Designing a minibinder for a cyclophilin TM1367-like domain-containing protein

Target sequence: MSTKIKIHTASTGYVEAEIIEEKNPETSKAIIDSLPFESSASTWGEEVYFSIPVDVNEEKSQQEVEIGDCGYWPSGNCFCIFFGRTPASSGDKPVAASPVNVFGRVLGDPKVFNKVKDGETIKVEKA

Starting binder sequence: QKKKKLKKIELIVEKAFRLGQQAMLNMIDRRLQAGEELTEEDYEEIVRGMFRMMELAIKKELRKLLQ

Predicted starting complex, target first:
Amino acid sequence: MSTKIKIHTASTGYVEAEIIEEKNPETSKAIIDSLPFESSASTWGEEVYFSIPVDVNEEKSQQEVEIGDCGYWPSGNCFCIFFGRTPASSGDKPVAASPVNVFGRVLGDPKVFNKVKDGETIKVEKA
Amino acid sequence: QKKKKLKKIELIVEKAFRLGQQAMLNMIDRRLQAGEELTEEDYEEIVRGMFRMMELAIKKELRKLLQ
Repeated sequence: MSTKIKIHTASTGYVEAEIIEEKNPETSKAIIDSLPFESSASTWGEEVYFSIPVDVNEEKSQQEVEIGDCGYWPSGNCFCIFFGRTPASSGDKPVAASPVNVFGRVLGDPKVFNKVKDGETIKVEKA
Repeated sequence: QKKKKLKKIELIVEKAFRLGQQAMLNMIDRRLQAGEELTEEDYEEIVRGMFRMMELAIKKELRKLLQ
């Protein structure tokens, strides 16, 4: 059974995502246990990221990810949402600036996050 | 006491700068190895990412120090 979360900004409304526990189980558990949280969104190409109250180590991290992935960046305690090319990408796949622990996937069209602006309030809670 | 705390801050900042430098150079190298010709805008976005990474890493470590 997978945990579903909902992500909210004024620009996107509610967007559902699914926690994928088997990839990075310690990260996934820590994220679930810390819900709900609220932060200020930042953008970087087709990536939205924001600080969260989760402090876990690098797990089975990766730098190249898939469109729709939610990743946790240990060095900055950030929840990252990847929906296309970043400035680190050399092709069409998202590339994180440094390795992230993938812990989830946006349900539906992740390109809706193109609407998010720097500084916008972002909230995450169990669905 | 104050000199000891300042030395810890210095080490935090030095580490963050090294991580940011490595990340920036790796991002550039990755795209150049793929055969891309990077524009000024591309470099500006890579640099912005580097500084944001450094900012967040420093903030994380300073928060720990102040606890």

The site on this cyclophilin TM1367-like protein combines strands bearing the aromatic residues W44, Y49 and W73 with loops bearing R85, P87, A88, A97 and S98. The binder has 67 residues, with two helices joined by a loop. Every structure and binding effect described here is computed, not measured. Each variant is built from and compared with the parent sequence, meaning the best design so far. Mutations are always in the binder.

Problem: Compare the A23L variant (A23→L), altered in helix 1, with the parent sequence: which is predicted to bind more tightly?

Solution: The variant, which becomes the parent sequence. The starting binder has no reliable placement on the target, whereas this one docks with L23 against target S98. The larger nonpolar side chain probably supplies a foothold that alanine cannot.

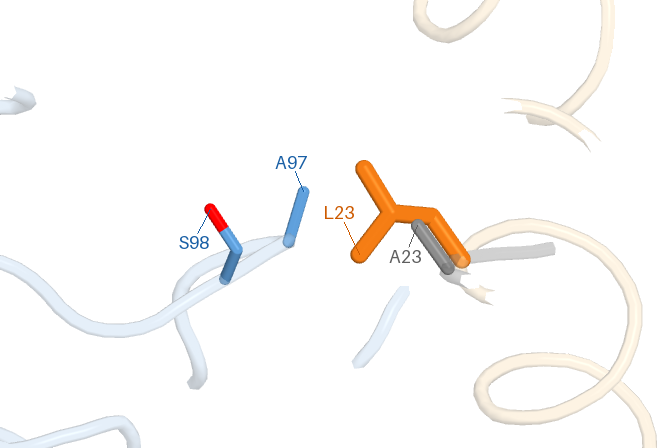
A23→L beside target A97 and S98, with the old side chain gray, the new one orange and target residues blue. In every panel, a dashed line is a polar contact in that particular model; the discussion ignores those that don't recur across predictions.

Problem: Does A34→W, in helix 1, give better predicted affinity than the parent sequence has?

Solution: No, about equal, so A34 stays. Alanine grazes target S90 and tryptophan rests against it, but covering more of this small polar residue seems to add little.

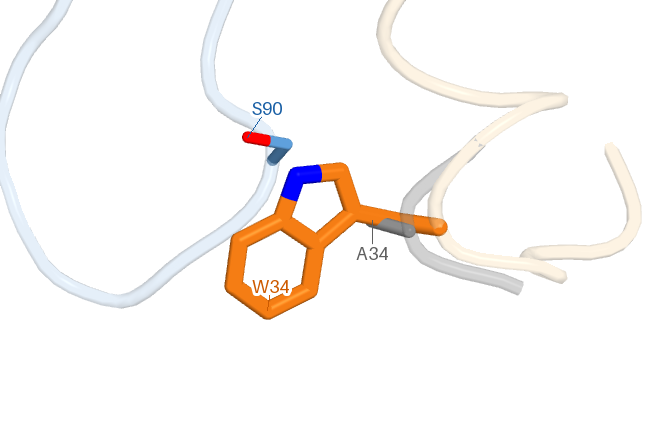
A34→W beside target S90.

Problem: If you try M27→R in helix 1, what binding prediction would you anticipate?

Solution: A steep decline. Methionine lies against target W44, A88 and A97; with arginine, the binder has no dependable pose. A long, charged side chain probably suits this nonpolar patch poorly.

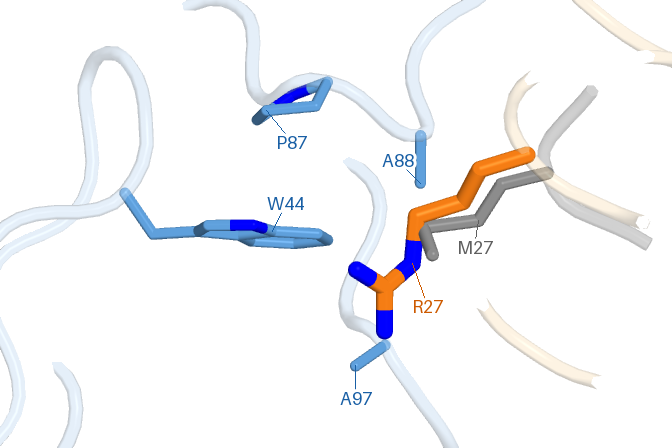
M27→R among target W44, P87, A88 and A97.

Problem: Is K64→N, in helix 2, a help, a hindrance or neither for predicted binding?

Solution: Neither, really, and K64 stays. Its salt bridge with target D55 gives way to a glancing contact, suggesting that this charge pair contributes little.

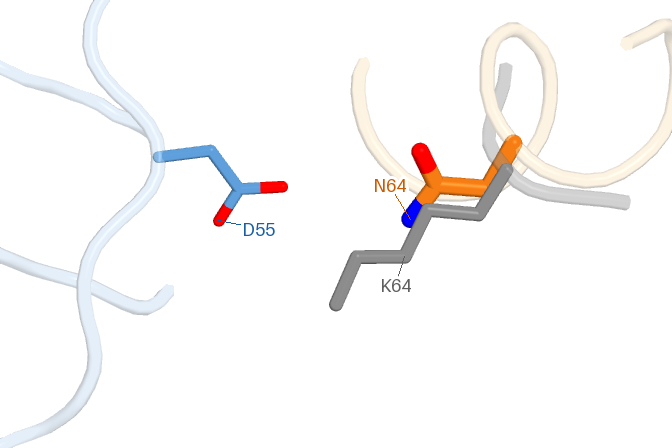
K64→N beside target D55.

Problem: In the model, does M27→A tighten or loosen the complex?

Solution: It tightens the modelled complex greatly and joins the parent sequence. Alanine keeps only target A88 from methionine's contacts, but binder L19 now meets target W73, binder I46 meets target P87, and binder N26 hydrogen-bonds to target Q63. Removing bulk apparently lets both helices settle onto the surface.

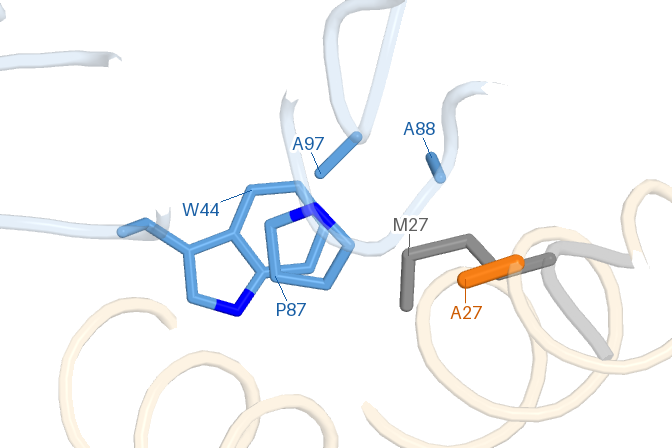
M27→A among target W44, P87, A88 and A97.

Problem: Compare E45→D, in helix 2, with the parent sequence: which is predicted to bind more tightly?

Solution: The parent sequence. Aspartate retains a backbone hydrogen bond with target W44 and contact with target P87, but loses the packing against W44 and the hydrogen bond to target G45's backbone. Binder R48 also releases target T43's backbone. The charge is unchanged, so glutamate's extra reach probably matters.

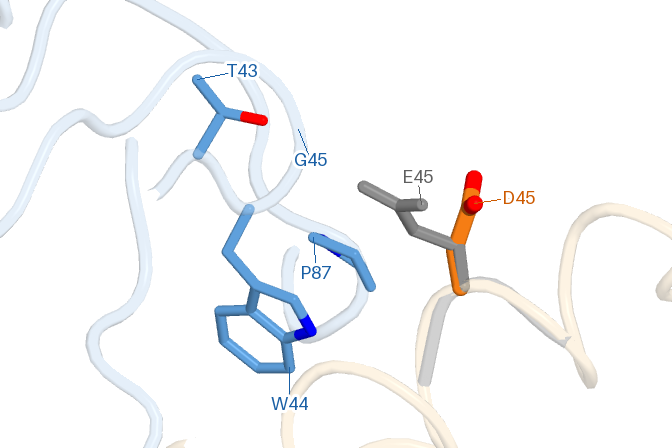
E45→D among target T43, W44, G45 and P87.

Problem: Does E36→Y, in the binder's loop, improve predicted affinity?

Solution: No, predicted affinity is poorer. A salt bridge with target R85 becomes a hydrogen bond and packing, while binder R31 gains contact with target P87. The loop may prefer a negative charge, or less bulk, near this arginine.

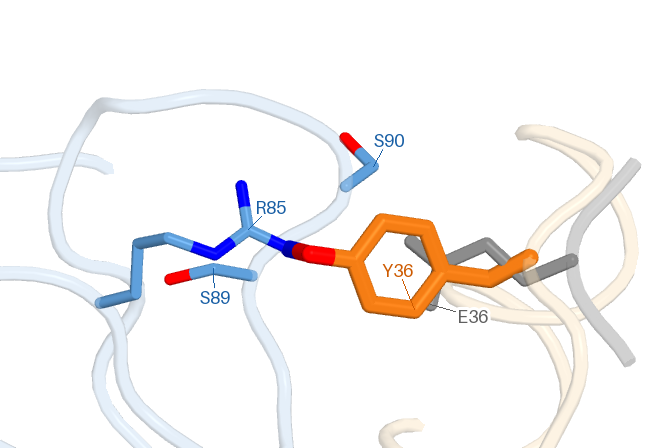
E36→Y beside target R85, S89 and S90.

Problem: If you combine A27→T in helix 1 with R48→L in helix 2, what would you anticipate?

Solution: A large decline in predicted binding. Threonine still touches target A88, but leucine loses arginine's salt bridge with target D118 and hydrogen bond to target T43's backbone. Binder N26 and R30 also lose target Q63 and V95, respectively, although binder L56 gains target W73. Crowding at 27, lost polar contacts at 48, or both could be responsible.

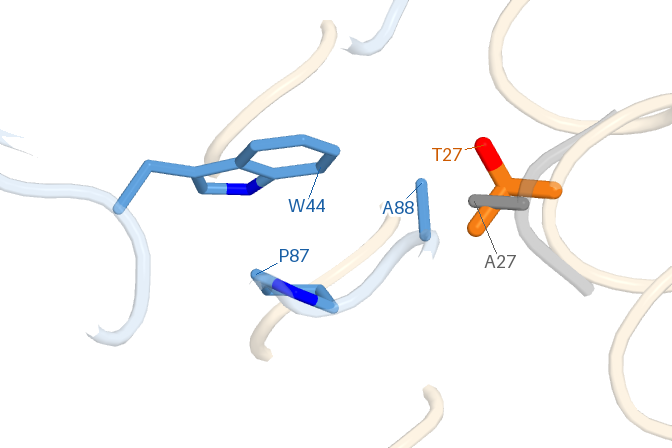
A27→T among target W44, P87 and A88.

Problem: What is your verdict on R31→D, in helix 1: help, hindrance or neither?

Solution: A major hindrance to predicted binding. Arginine hydrogen-bonds to target P87's backbone despite lying near the similarly charged target R85. Aspartate might seem a better match, yet it makes no lasting contact and cannot donate that bond. Binder R30 takes over the bond, binder L23 moves from target S98 to W44, and binder N26 and A27 lose their partners, suggesting that helix 1 shifts.

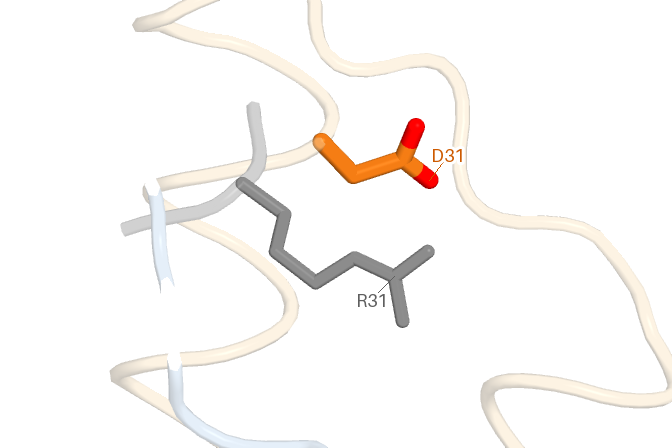
R31→D, with the old binder laid onto the new pose and no target residue near enough to draw.

Problem: In the model, does I46→L, in helix 2, tighten or loosen the complex?

Solution: Neither, so I46 stays. Both nonpolar isomers rest against target P87. Binder N26 loses its hydrogen bond to target Q63 without evident cost.

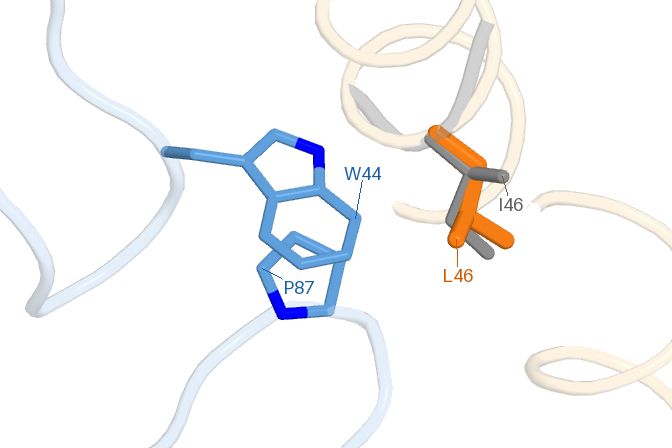
I46→L beside target W44 and P87.

Problem: Compare G49→L, in helix 2, with the parent sequence: which is predicted to bind more tightly?

Solution: The parent sequence, by far. Glycine only brushes target W44 and Y49, while leucine presses against both. Other contacts appear too, but binder L19 loses target W73, binder R52 loses target S42, and binder M53 trades target W44 for S75. Leucine probably wedges the helix away from its close fit.

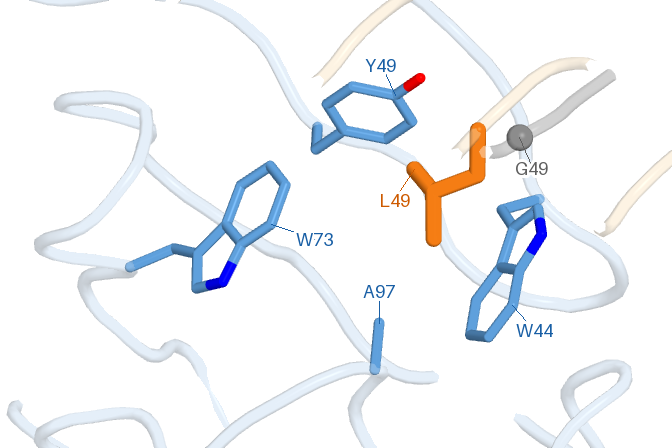
G49→L among target W44, Y49, W73 and A97.

Problem: Does R31→W give better predicted affinity than the parent sequence has?

Solution: No, far poorer. Tryptophan loses the hydrogen bond to target P87's backbone and finds no stable replacement, and binder N26 releases target Q63. Taken with the aspartate result, this suggests a need for arginine's long, flexible hydrogen-bond donor.

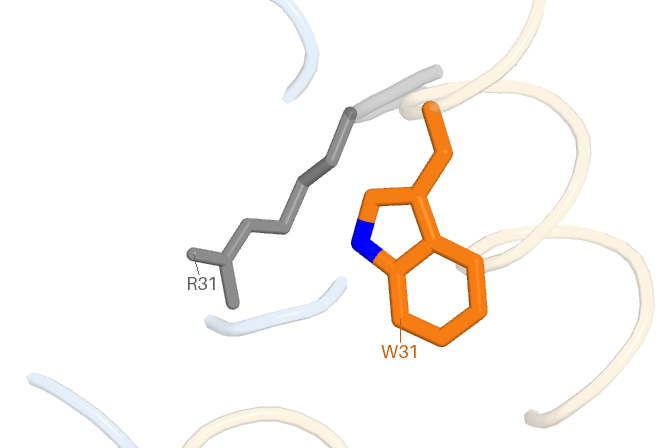
R31→W, with the old binder laid onto the new pose and no target residue near enough to draw.

Problem: If you try A27→D, what binding prediction would you anticipate?

Solution: A sharp decline. Alanine nestles against target A88, whereas the aspartate variant cannot be placed with confidence. Burying a charge here is probably costly even when the side chain is short.

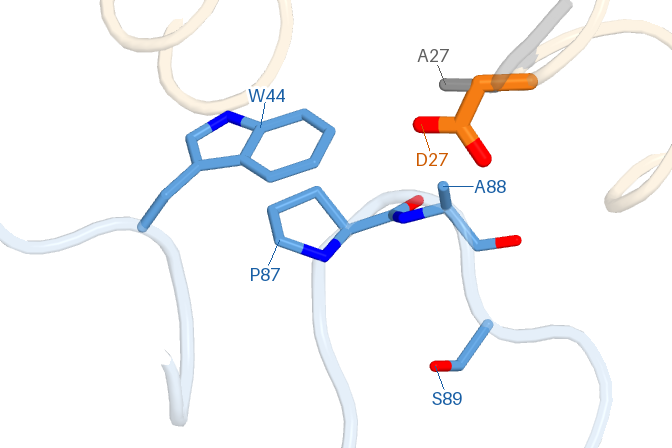
A27→D laid onto the earlier design's pose, beside target W44, P87, A88 and S89.

Problem: Is A57→G, in helix 2, a help, a hindrance or neither for predicted binding?

Solution: A hindrance. Alanine skims target S75 and G76, glycine skims only S75, and binder K60 loses a salt bridge with target D55. Glycine's flexibility may also weaken the helix.

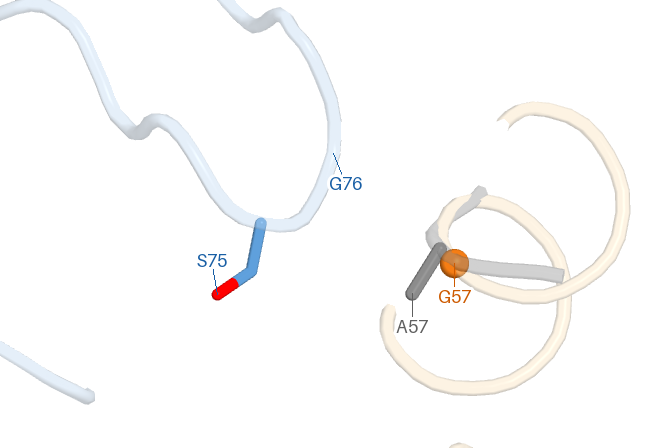
A57→G beside target S75 and G76.

Problem: In the model, do L23→N and E36→Y together tighten or loosen the complex?

Solution: They loosen the modelled complex. Asparagine keeps leucine's contact with target A97 and swaps packing on target S98 for a hydrogen bond. Tyrosine gives up the salt bridge with target R85 and lies against target S90. Binder R31 gains a bond to target S89's backbone, while binder N26 loses target Q63. E36→Y is unfavorable alone, so asparagine's own effect is unclear.

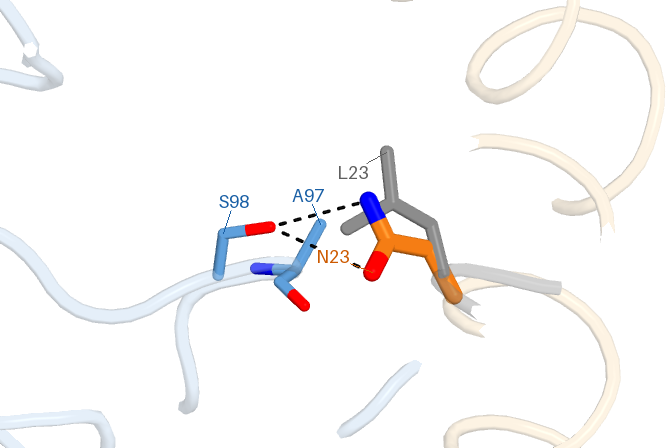
L23→N beside target A97 and S98.

Problem: Compare a variant carrying L11→E in helix 1 and E40→A in helix 2 with the parent sequence: which is predicted to bind more tightly?

Solution: The variant, and both mutations are carried forward. Neither position consistently touches the target before or after, so contacts do not explain the gain, and neither mutation can be credited alone.

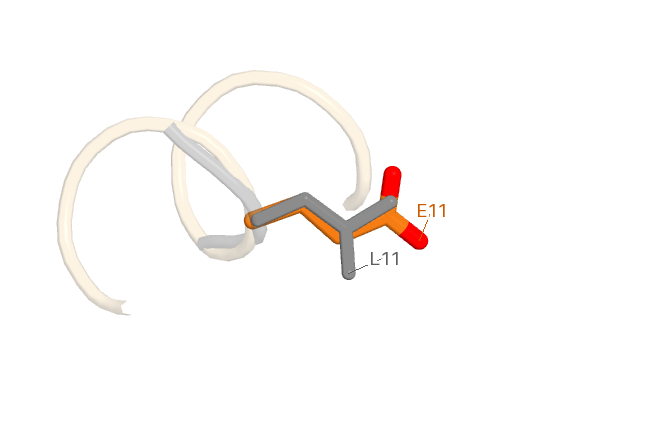
L11→E, with no target residue near enough to draw.

Problem: Does E36→D improve predicted affinity?

Solution: No, it is about equal, and E36 stays. Aspartate exchanges the salt bridge with target R85 for contact with target S90, and binder R31 gains a hydrogen bond to target S89's backbone. The bridge itself thus appears dispensable; unlike tyrosine, aspartate remains compact and acidic.

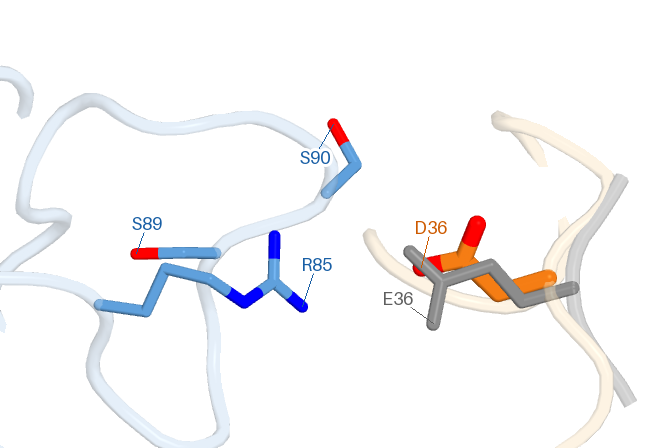
E36→D beside target R85, S89 and S90.

Problem: If you try R52→F in helix 2, what would you anticipate?

Solution: A large decline in predicted binding. Phenylalanine preserves packing against target Y49 but cannot make arginine's hydrogen bond to target S42, and binder K64 loses its salt bridge with target D55. Packing alone seems insufficient here.

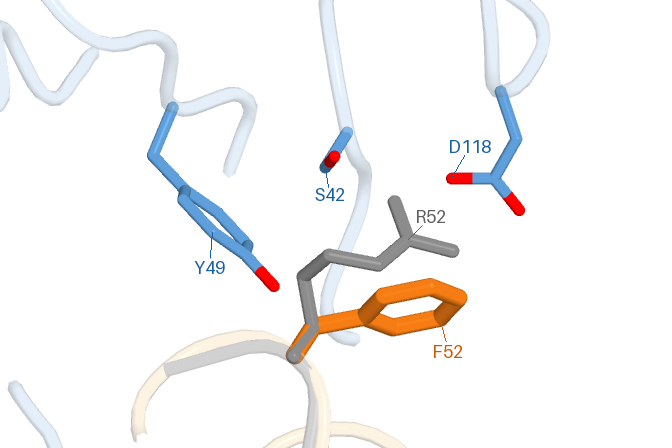
R52→F among target S42, Y49 and D118.

The best design overall carries L11→E, A23→L, M27→A and E40→A. It is predicted to bind far better than the start, with a confidently modelled interface.

Final sequence: QKKKKLKKIEEIVEKAFRLGQQLMLNAIDRRLQAGEELTAEDYEEIVRGMFRMMELAIKKELRKLLQ

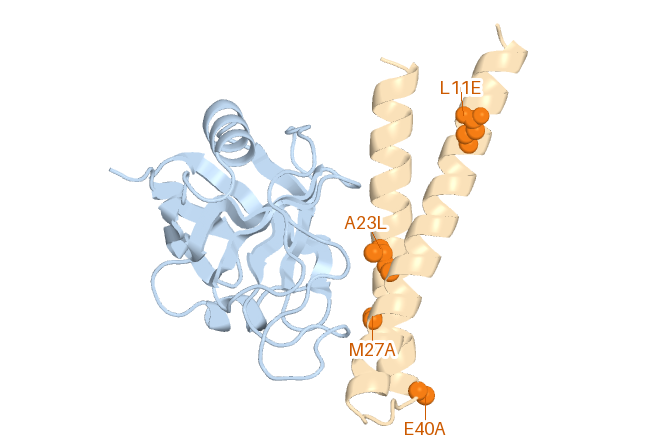
The final complex, with the target pale blue, the binder pale orange and side chains that differ from the start as orange spheres.

The predictions favor a binder that stays small where it approaches the target closely: alanine at 27 against target A88, and glycine at 49 over target W44 and Y49. Nonpolar side chains surround these points, with binder L23 on target A97 and S98, and isoleucine or leucine at 46 on target P87. Binder L19, M53 and L56 cover the target's aromatic residues, although no variant tests them.

The favored polar side chains are long: binder R31 reaches target P87's backbone, binder E45 reaches target W44 and G45, and binder R52 reaches target S42. Binder R48, paired with target T43 and D118, may matter too, but is never mutated alone. Either acidic residue serves at binder position 36, and positions 34 and 64 tolerate the mutations tried.

In the binder, the predictions argue against charge or bulk at 27, bulk at 49, tyrosine at 36, a shorter acid at 45, glycine at 57, and giving up arginine's hydrogen bonds at 31 or 52.